# Antibody replacements against a FeoA-like domain

The target is a ferrous iron transporter FeoA-like domain-containing protein from Alphaproteobacteria.

Target sequence: MIALLDKAPLGVAVRIARINWNAMSDDEGRRLREFGLMEGCEIMPLHRGSIFSRDPLALTIGRMKVIIRSNQAAAIEIEAITA

Starting antibody Fv, with heavy (HC) and light (LC) chains each numbered sequentially: VH: EVQLVESGGGLVQPGGSLRLSCAASGFTFSSYRMNWVRQAPGKGLEWVGEIQRKPQSYTTHYAESVKGRFTISRDDSKNSLYLQMNSLKTEDTAVYYCARENVIRGPNYNLYHAFDPWGQGTTVTVSS VL: DIVMTQTPLSLSVTPGQPASISCKSSQSPFPMVIGTNLNWVLQKPGQSPQRLIYEISNRASGVPDRFSGSGSGTDFTLKISRVEAEDVGVYYCMQLLGYVTFGQGTKLEIK

Folding the sequences together gives this model.
């Protein structure tokens, strides 16, 4: 039922449904908000470092390409983009 | 032949308002983020702002110099982009361009952004 | 805001000679941000701007191979290996991270 960003398919745009900010440090949360990471925004996973670790995950937020760790990605619920 | 055509420029007094239009043709307008860029006489290019697509709820962002005075909107059913300019100042005198924002797929799923095409521009003169 | 600084602001070149334009950004990206979305745009006399180079070094369709871009960090360069008369105009670097900002422009003339 709930899809998490750390297991999202690559190359497919998704929308952020919910962010568990408590799973992040205050510095991590602030920086991700500065990049425009918020519920409802469109992001696209681009590539991962390793299938076992899934670290790091590269994704787009707006025009920015951002790297996050798998534990940060696991704190983000996603949903499909409806046309 | 992808085209963008701006209109609605003219002469207006300081404190006045003006609404610019940008008509798009030759592409699926609703699929692209759109931008406004201006160029004061004899000066360089200055980004004015952007508007997202429908899936991002048409979210807008503005340069600090116009924030609170200018409003970008779009009507996907009319293939049209708009710029509402209020509380105009003499420093807003410029040619105003609309630009389509492309996303180009590169190697390793990289995404690159560029403006293409640009419209021909419409001139706004703010003068007593 | 990120300030993009171009040098020189004006350039007069004998046809067939090389030209080089520098673009410097006031800030590097944060450690988590990859890439620059650093583009070059040409505005020929009496025309609207047109795309020239995207993401540092990729030529847009129809751009001759005498144009090349390079750079990293905060320092970027546009080079024209042999300037031709059709190359006259104003060259802008621009960055598309978050907000969009342009350099001041470099006017290229033939002497």
């Amino acid at each position: 039922m709930i899809a998490l960003l750390d297991k999202a398919p690559l190359g497919v745009a998704v929308r952020i449904a919910r962010i568990n900010w408590n799973a992040m440090s205050d510095d991590e949360g602030r920086r991700l908000r500065e990049f425009g990471l918020m519920e409802g925004c469109e992001i696209m996973p681009l590539h991962r470092g390793s299938i076992f670790s899934r670290d790091p995950l590269a994704l787009t937020i707006g025009r920015m390409k951002v790297i996050i760790r798998s534990n940060q990605a696991a704190a983000i619920e996603i949903e499909a983009i409806t046309a | 032949e992808v085209q963008l055509v701006e209109s609605g420029g003219g002469l207006v007094q300081p404190g006045g308002s003006l609404r610019l239009s940008c008509a798009a043709s030759g592409f699926t307008f609703s699929s692209y983020r759109m931008n406004w860029v201006r160029q004061a006489p004899g000066k360089g290019l200055e980004w004015v702002g952007e508007i997202q697509r429908k899936p991002q709820s048409y979210t807008t962002h503005y340069a600090e110099s116009v924030k609170g005075r200018f409003t970008i909107s779009r009507d996907d059913s009319k293939n049209s982009l708009y710029l509402q300019m209020n509380s105009l100042k003499t420093e807003d005198t410029a040619v105003y361009y609309c630009a389509r924002e492309n996303v180009i797929r590169g190697p390793n799923y990289n995404l690159y952004h560029a403006f293409d095409p640009w419209g021909q521009g419409t001139t706004v003169t703010v003068s007593s | 805001d990120i300030v993009m600084t171009q040098t020189p602001l004006s350039l007069s070149v004998t046809p067939g000679q090389p030209a080089s334009i520098s673009c410097k950004s006031s800030q590097s990206p944060f450690p988590m941000v990859i890439g620059t979305n650093l583009n070059w745009v040409l505005q020929k006399p009496g025309q609207s701007p047109q795309r020239l180079i995207y993401e540092i070094s990729n030529r847009a369709s129809g751009v001759p191979d005498r144009f090349s871009g390079s750079g990293s960090g905060t320092d970027f360069t546009l080079k024209i290996s042999r300037v031709e008369a059709e190359d006259v105009g104003v060259y802008y670097c621009m960055q598309l991270l978050g907000y969009v900002t342009f350099g001041q422009g470099t006017k290229l003339e033939i002497k």

All structures and binding effects described here are computed rather than measured.

## Trial 1: HC L111W + LC L96D

The binder is changed by HC L111W + LC L96D, and predicted binding is impaired. HC Leu111 originally rests against target Met44, and LC Leu96 against target Arg63. The variant cannot be placed reliably on the target, so the effects of added bulk and added charge remain unresolved. The starting sequence stays as the working design.

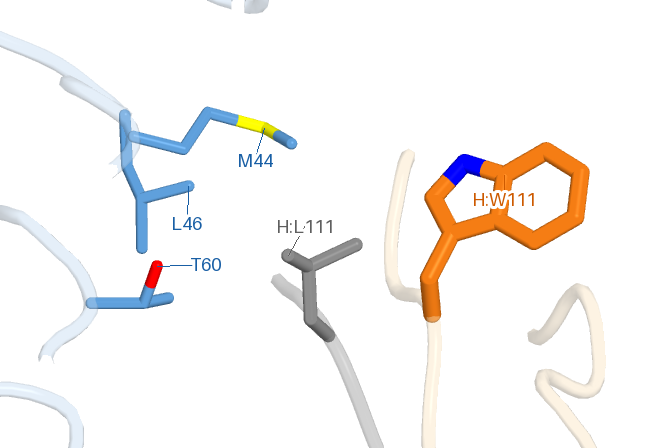
HC L111W is overlaid on the earlier pose near target Met44, Leu46 and Thr60, with the old side chain gray, the new one orange and target residues blue. Dashes in these pictures mark polar contacts in a single prediction; a bond that most other predictions lack is treated as absent in the text.

## Trial 2: HC R33W + HC P55T

Compared with the working design, HC R33W + HC P55T produces tighter predicted binding. HC Arg33 holds a positive charge close to target Arg63. Tryptophan keeps that packing, adds target Gly62 and presumably relieves the repulsion. HC Pro55 only grazes target Arg15 and Glu42, whereas threonine hydrogen-bonds to both, to Arg15 through its backbone, and packs against target Ile81. Either replacement could supply the gain, and both are carried forward.

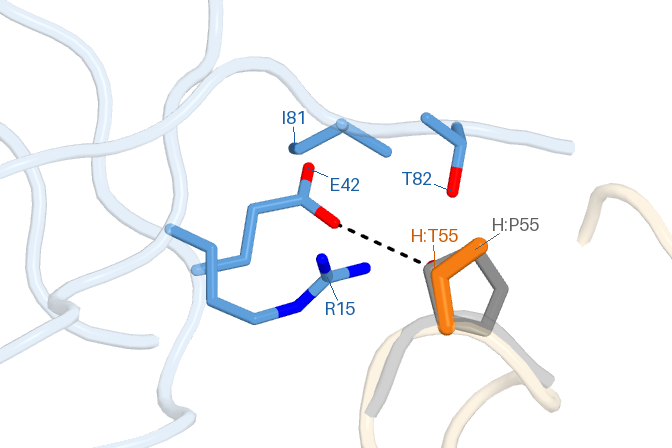
HC P55T is shown with target Arg15, Glu42, Ile81 and Thr82.

## Trial 3: HC E101N + LC V33L

For HC E101N + LC V33L, the prediction is far worse binding. HC Glu101 forms a salt bridge with target Arg63, and LC Val33 touches target Phe35. No dependable pose emerges. Neutral asparagine cannot preserve the charge pair, a plausible cause, although the larger leucine may contribute. Neither is kept.

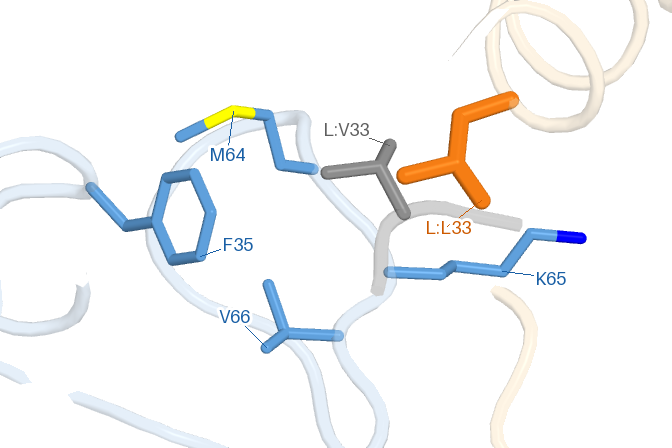
LC V33L is overlaid on the earlier pose near target Phe35, Met64, Lys65 and Val66.

## Trial 4: LC G35A + LC L96F

Under LC G35A + LC L96F, modelled binding is worse, and the pair is dropped. LC Gly35 lies just within reach of target Lys65, while LC Leu96 packs against target Arg63. Both replacements add volume where room may be limited, but without a reliable pose, crowding is only a conjecture.

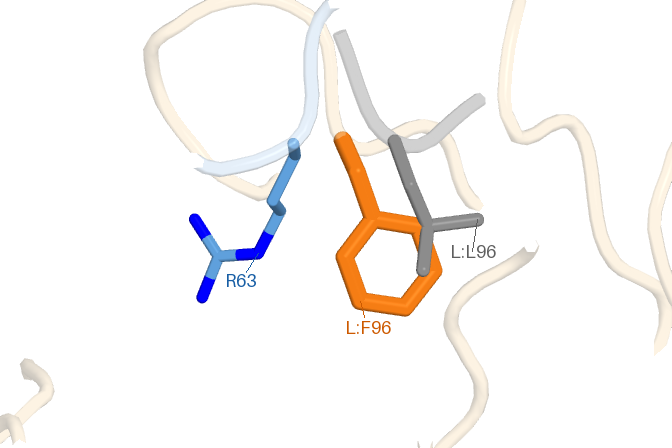
LC L96F is shown beside target Arg63.

## Trial 5: LC L38F

Carrying LC L38F, the binder is expected to attach about as firmly as before. Neither side chain makes lasting contact with the target. Elsewhere, HC Asn35 loses its hydrogen bond to target Arg63 at no evident cost. The working design keeps leucine.

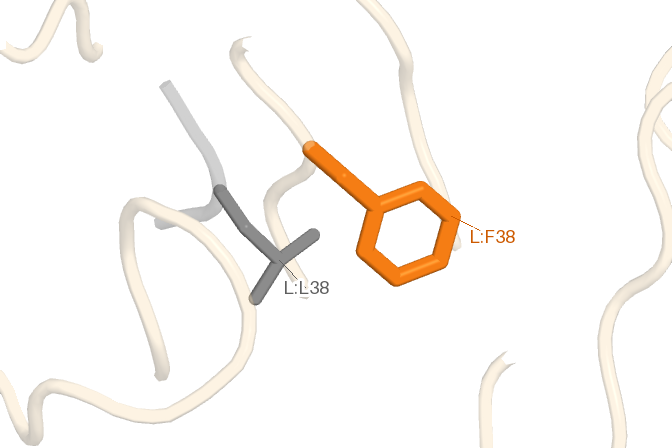
LC L38F is shown with no target residue near enough to draw.

## Trial 6: HC Y112D + LC M32V

The replacements HC Y112D + LC M32V impair predicted binding. LC Met32 lies against target Arg31, Phe35 and Val66 and shares a backbone hydrogen bond with target Ile67, whereas HC Tyr112 merely brushes target Lys65. Short, branched valine may fail to fill methionine's place, but the variant's pose is uncertain and neither replacement is isolated. Both are discarded.

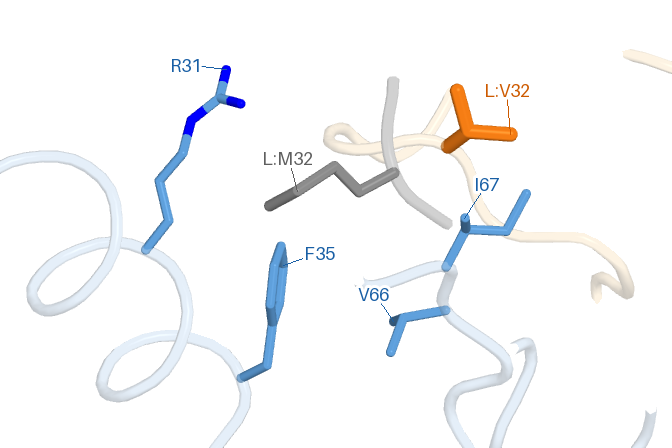
LC M32V is shown with target Arg31, Phe35, Val66 and Ile67.

## Trial 7: HC W33E + HC N110H

Relative to the working design, HC W33E + HC N110H produces much looser computed binding and is rejected. HC Trp33 covers target Gly62 and Arg63, and HC Asn110 hydrogen-bonds to target Lys65. The new contacts cannot be assigned. Glutamate might seem a natural partner for Arg63, but it gives up the broad ring and may concentrate too much negative charge where HC Glu50 and Glu101 already serve.

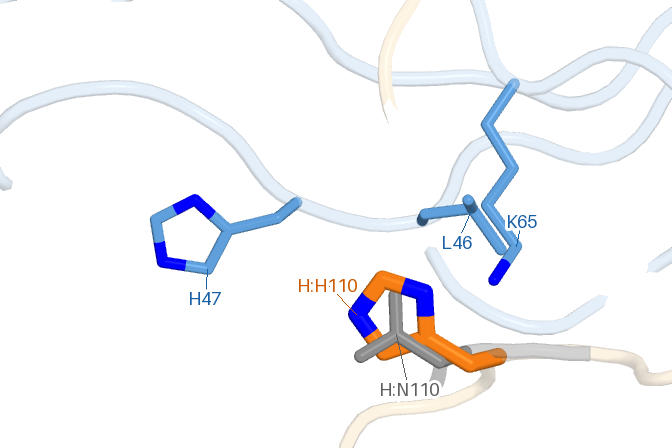
HC N110H is shown with target Leu46, His47 and Lys65.

## Trial 8: LC F30D

For LC F30D, the prediction is better binding. LC Phe30 packs against Phe35 in a target helix. Aspartate retains that contact and adds a salt bridge to nearby target Arg31. The charge pair appears to outweigh two losses elsewhere, the HC Asn35 hydrogen bond to target Arg63 and HC Leu111 packing against target Leu46. LC Asp30 joins the working design.

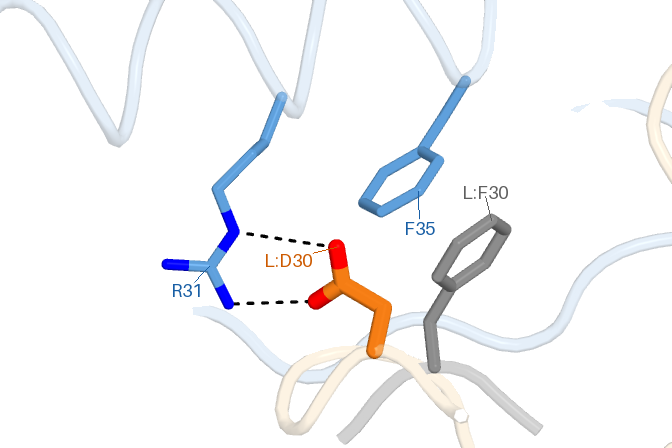
LC F30D is shown with target Arg31 and Phe35.

## Trial 9: HC R53Y + LC L97G

Under HC R53Y + LC L97G, predicted binding is essentially unaffected. HC Tyr53 gives up arginine's salt bridge to target Glu42 and finds no steady partner. LC Gly97 loses leucine's packing against target Met64 but keeps the backbone hydrogen bond to target Arg63. That arginine also gains a bond from HC Asn35 and loses one from LC Gly98. The contacts do not explain why the losses cost so little. Neither replacement is adopted.

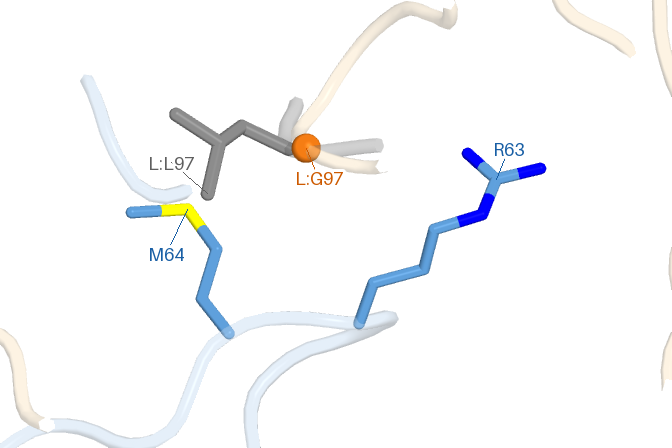
LC L97G is shown with target Arg63 and Met64.

## Trial 10: HC Q56N + LC I34W

With HC Q56N + LC I34W, the binder is expected to attach less firmly. Shortening HC Gln56 reduces its packing against target Glu42 to a slight touch. LC Trp34 preserves isoleucine's backbone bond to target Lys65 and contact with Ile67, but packs against target Ala58 instead of Lys65. HC Asn110 also loses its bond to Lys65, although HC Leu111 regains target Leu46. Poorer fit at Glu42 or Lys65 may be responsible, and the pair is dropped.

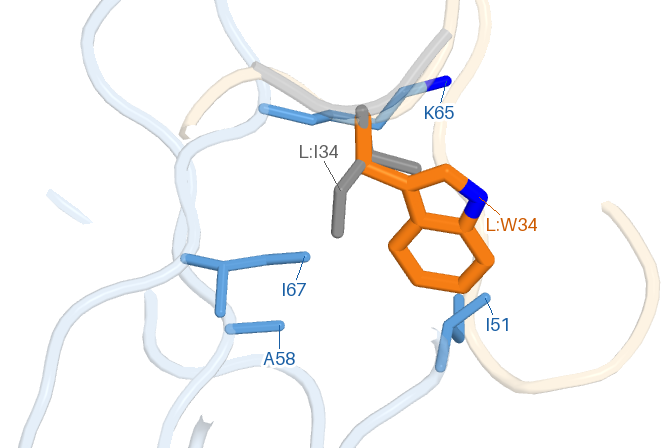
LC I34W is shown with target Ile51, Ala58, Lys65 and Ile67.

## Trial 11: LC L97G

The binder is changed by LC L97G alone, with no net effect on computed binding. Packing against target Met64 again disappears, while target Arg63 keeps its bond to this backbone and trades LC Gly98 for HC Asn35. The leucine side chain thus seems dispensable, as does the HC Arg53 salt bridge by comparison with trial 9. The working design is unchanged.

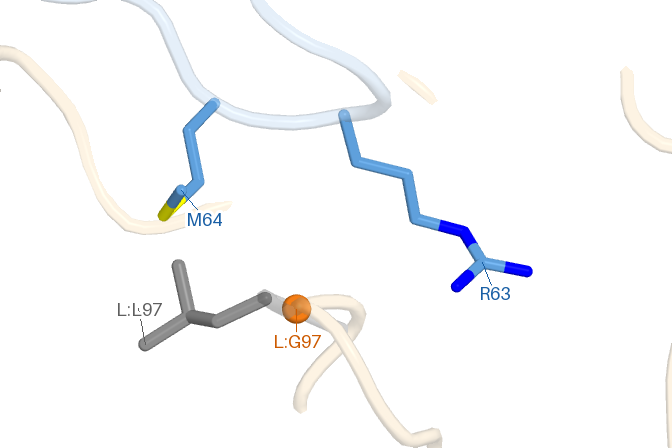
LC L97G is shown beside target Arg63 and Met64.

## Trial 12: HC N110H

Set against the working design, HC N110H gives roughly equivalent predicted binding and is not adopted. Histidine, like asparagine, can accept a hydrogen bond, and the bond to target Lys65 persists. This points to HC W33E as the likelier cause of the large loss in trial 7, although the background now includes LC Asp30.

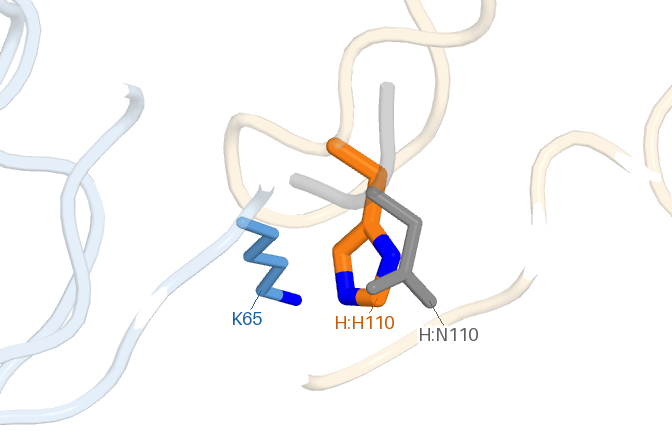
HC N110H is shown beside target Lys65.

## Trial 13: LC D30W + LC Y99E

For LC D30W + LC Y99E, the prediction is worse binding. LC Trp30 keeps contact with target Phe35 and reaches Met64, but forfeits the salt bridge to target Arg31. LC Glu99 loses tyrosine's faint contact with target Arg63 and forms no lasting substitute. Extra packing may be a poor exchange for the charge pair, though either replacement could contribute. Neither is kept.

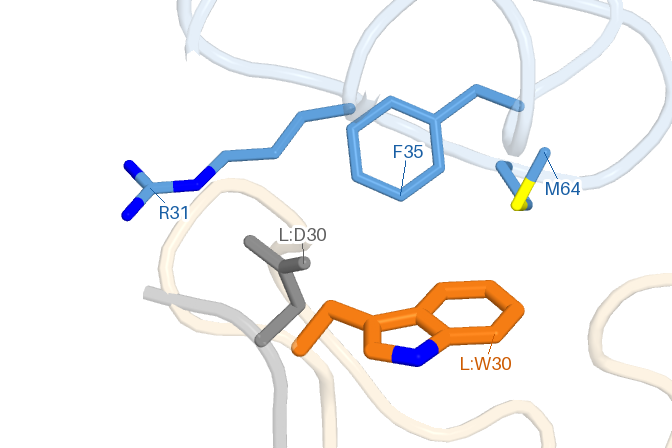
LC D30W is shown with target Arg31, Phe35 and Met64.

## Trial 14: LC D30W + LC M32W

Under LC D30W + LC M32W, modelled binding is worse. LC Trp30 exchanges target Arg31 and Phe35 for packing against Glu34 and Met64 and a hydrogen bond to the Glu34 backbone. LC Trp32 still meets target Arg31 and Phe35 but loses Leu32, Val66 and the backbone bond to Ile67. A rigid ring probably follows this surface less well than flexible methionine, although the missing salt bridge could also explain the result. The working design stands.

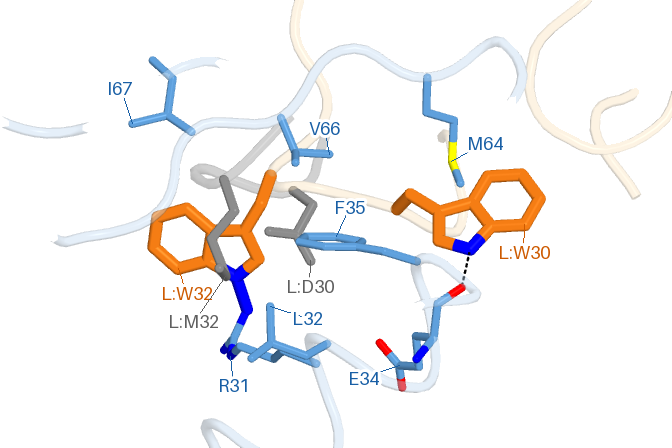
LC D30W + LC M32W is shown with target Arg31, Leu32, Glu34, Phe35, Met64, Val66 and Ile67.

## Trial 15: HC E101T + LC I34N

Carrying HC E101T + LC I34N, the binder is expected to attach far less firmly, and no trustworthy pose results. Threonine removes the charge that pairs with target Arg63, while asparagine puts a polar group where isoleucine packs against target Lys65 and Ile67. Both variants lacking HC Glu101 suffer large losses, suggesting that its salt bridge matters, though neither isolates it. The pair is discarded.

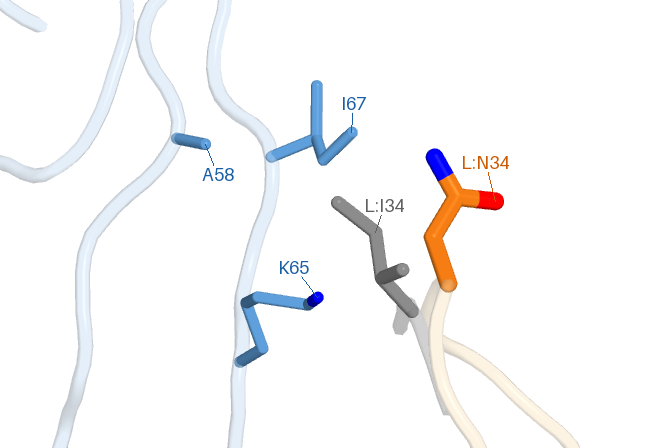
LC I34N is shown with target Ala58, Lys65 and Ile67.

## Trial 16: HC L111Q + LC L38F

The replacements HC L111Q + LC L38F have no net effect on predicted binding. HC Leu111 here only skims target Met44, Leu46 and Thr60, whereas glutamine settles against Met44. LC Phe38 again has no steady target partner. HC Thr55 gains a backbone bond to target Arg15, while HC Asn110 releases target Lys65 and LC Leu97 leaves target Met64. These shifts may cancel, and neither replacement is retained.

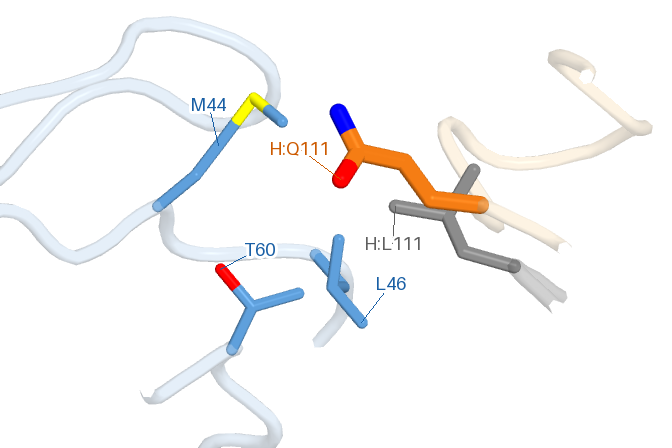
HC L111Q is shown with target Met44, Leu46 and Thr60.

## Trial 17: LC G98K + LC Y99F

Compared with the working design, LC G98K + LC Y99F produces tighter computed binding. LC Lys98 trades glycine's backbone bond to target Arg63 for packing against target Met64, plausibly through its long hydrocarbon stem. LC Phe99, like tyrosine, only grazes Arg63. HC Thr55 gains its backbone bond to target Arg15, and HC Asn110 loses its bond to target Lys65. The new packing may help, but the replacements are not tested separately. Both are carried forward.

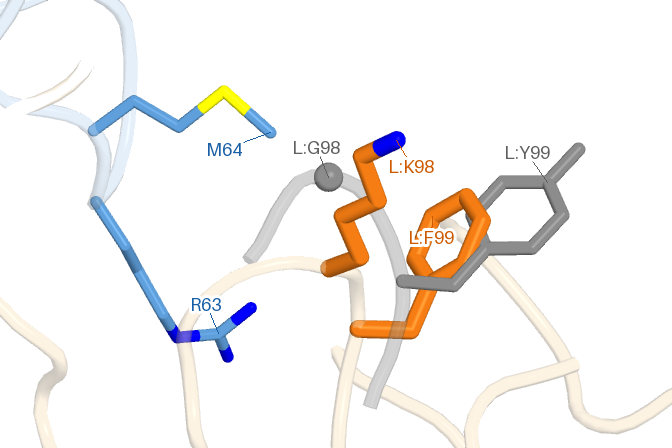
LC G98K + LC Y99F is shown with target Arg63 and Met64.

## HC R33W + HC P55T + LC F30D + LC G98K + LC Y99F

This combination is the best design overall. Its predicted binding is far better than that of the start, and its interface is modelled with moderate confidence.

Final sequence: VH: EVQLVESGGGLVQPGGSLRLSCAASGFTFSSYWMNWVRQAPGKGLEWVGEIQRKTQSYTTHYAESVKGRFTISRDDSKNSLYLQMNSLKTEDTAVYYCARENVIRGPNYNLYHAFDPWGQGTTVTVSS VL: DIVMTQTPLSLSVTPGQPASISCKSSQSPDPMVIGTNLNWVLQKPGQSPQRLIYEISNRASGVPDRFSGSGSGTDFTLKISRVEAEDVGVYYCMQLLKFVTFGQGTKLEIK

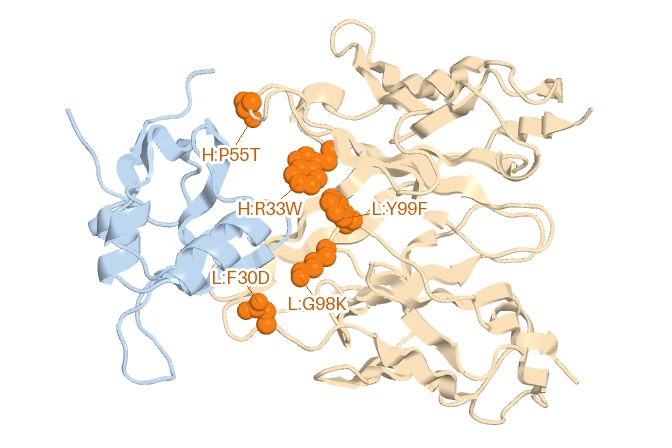
The whole final complex is shown with the target pale blue, the binder pale orange and side chains that differ from the start as orange spheres.

## What the predictions favor

At the target's Arg63 loop, the predictions favor acidic partners at HC 50 and 101, with packing from HC His113 and an uncharged aromatic at HC 33. Along the target helix, they favor aspartate at LC 30 to pair with Arg31, and flexible methionine at LC 32 to reach from Phe35 to strand residue Val66. LC Met32 and the aliphatic LC Ile34 also bond backbone to backbone with target Ile67 and Lys65, respectively. Small, polar threonine at HC 55 and long-chained lysine at LC 98 appear useful, although each is tested only with a partner.

The predictions tolerate the replacements tried at HC 53 and 110 and LC 38 and 97, as well as glutamine at HC 111. On the evidence of paired replacements, they disfavor neutralizing HC Glu101, placing either charge at HC 33, putting tryptophan at LC 30, 32 or 34, shortening LC Met32, making LC 34 polar, and exchanging LC Leu96 for an acidic or aromatic side chain.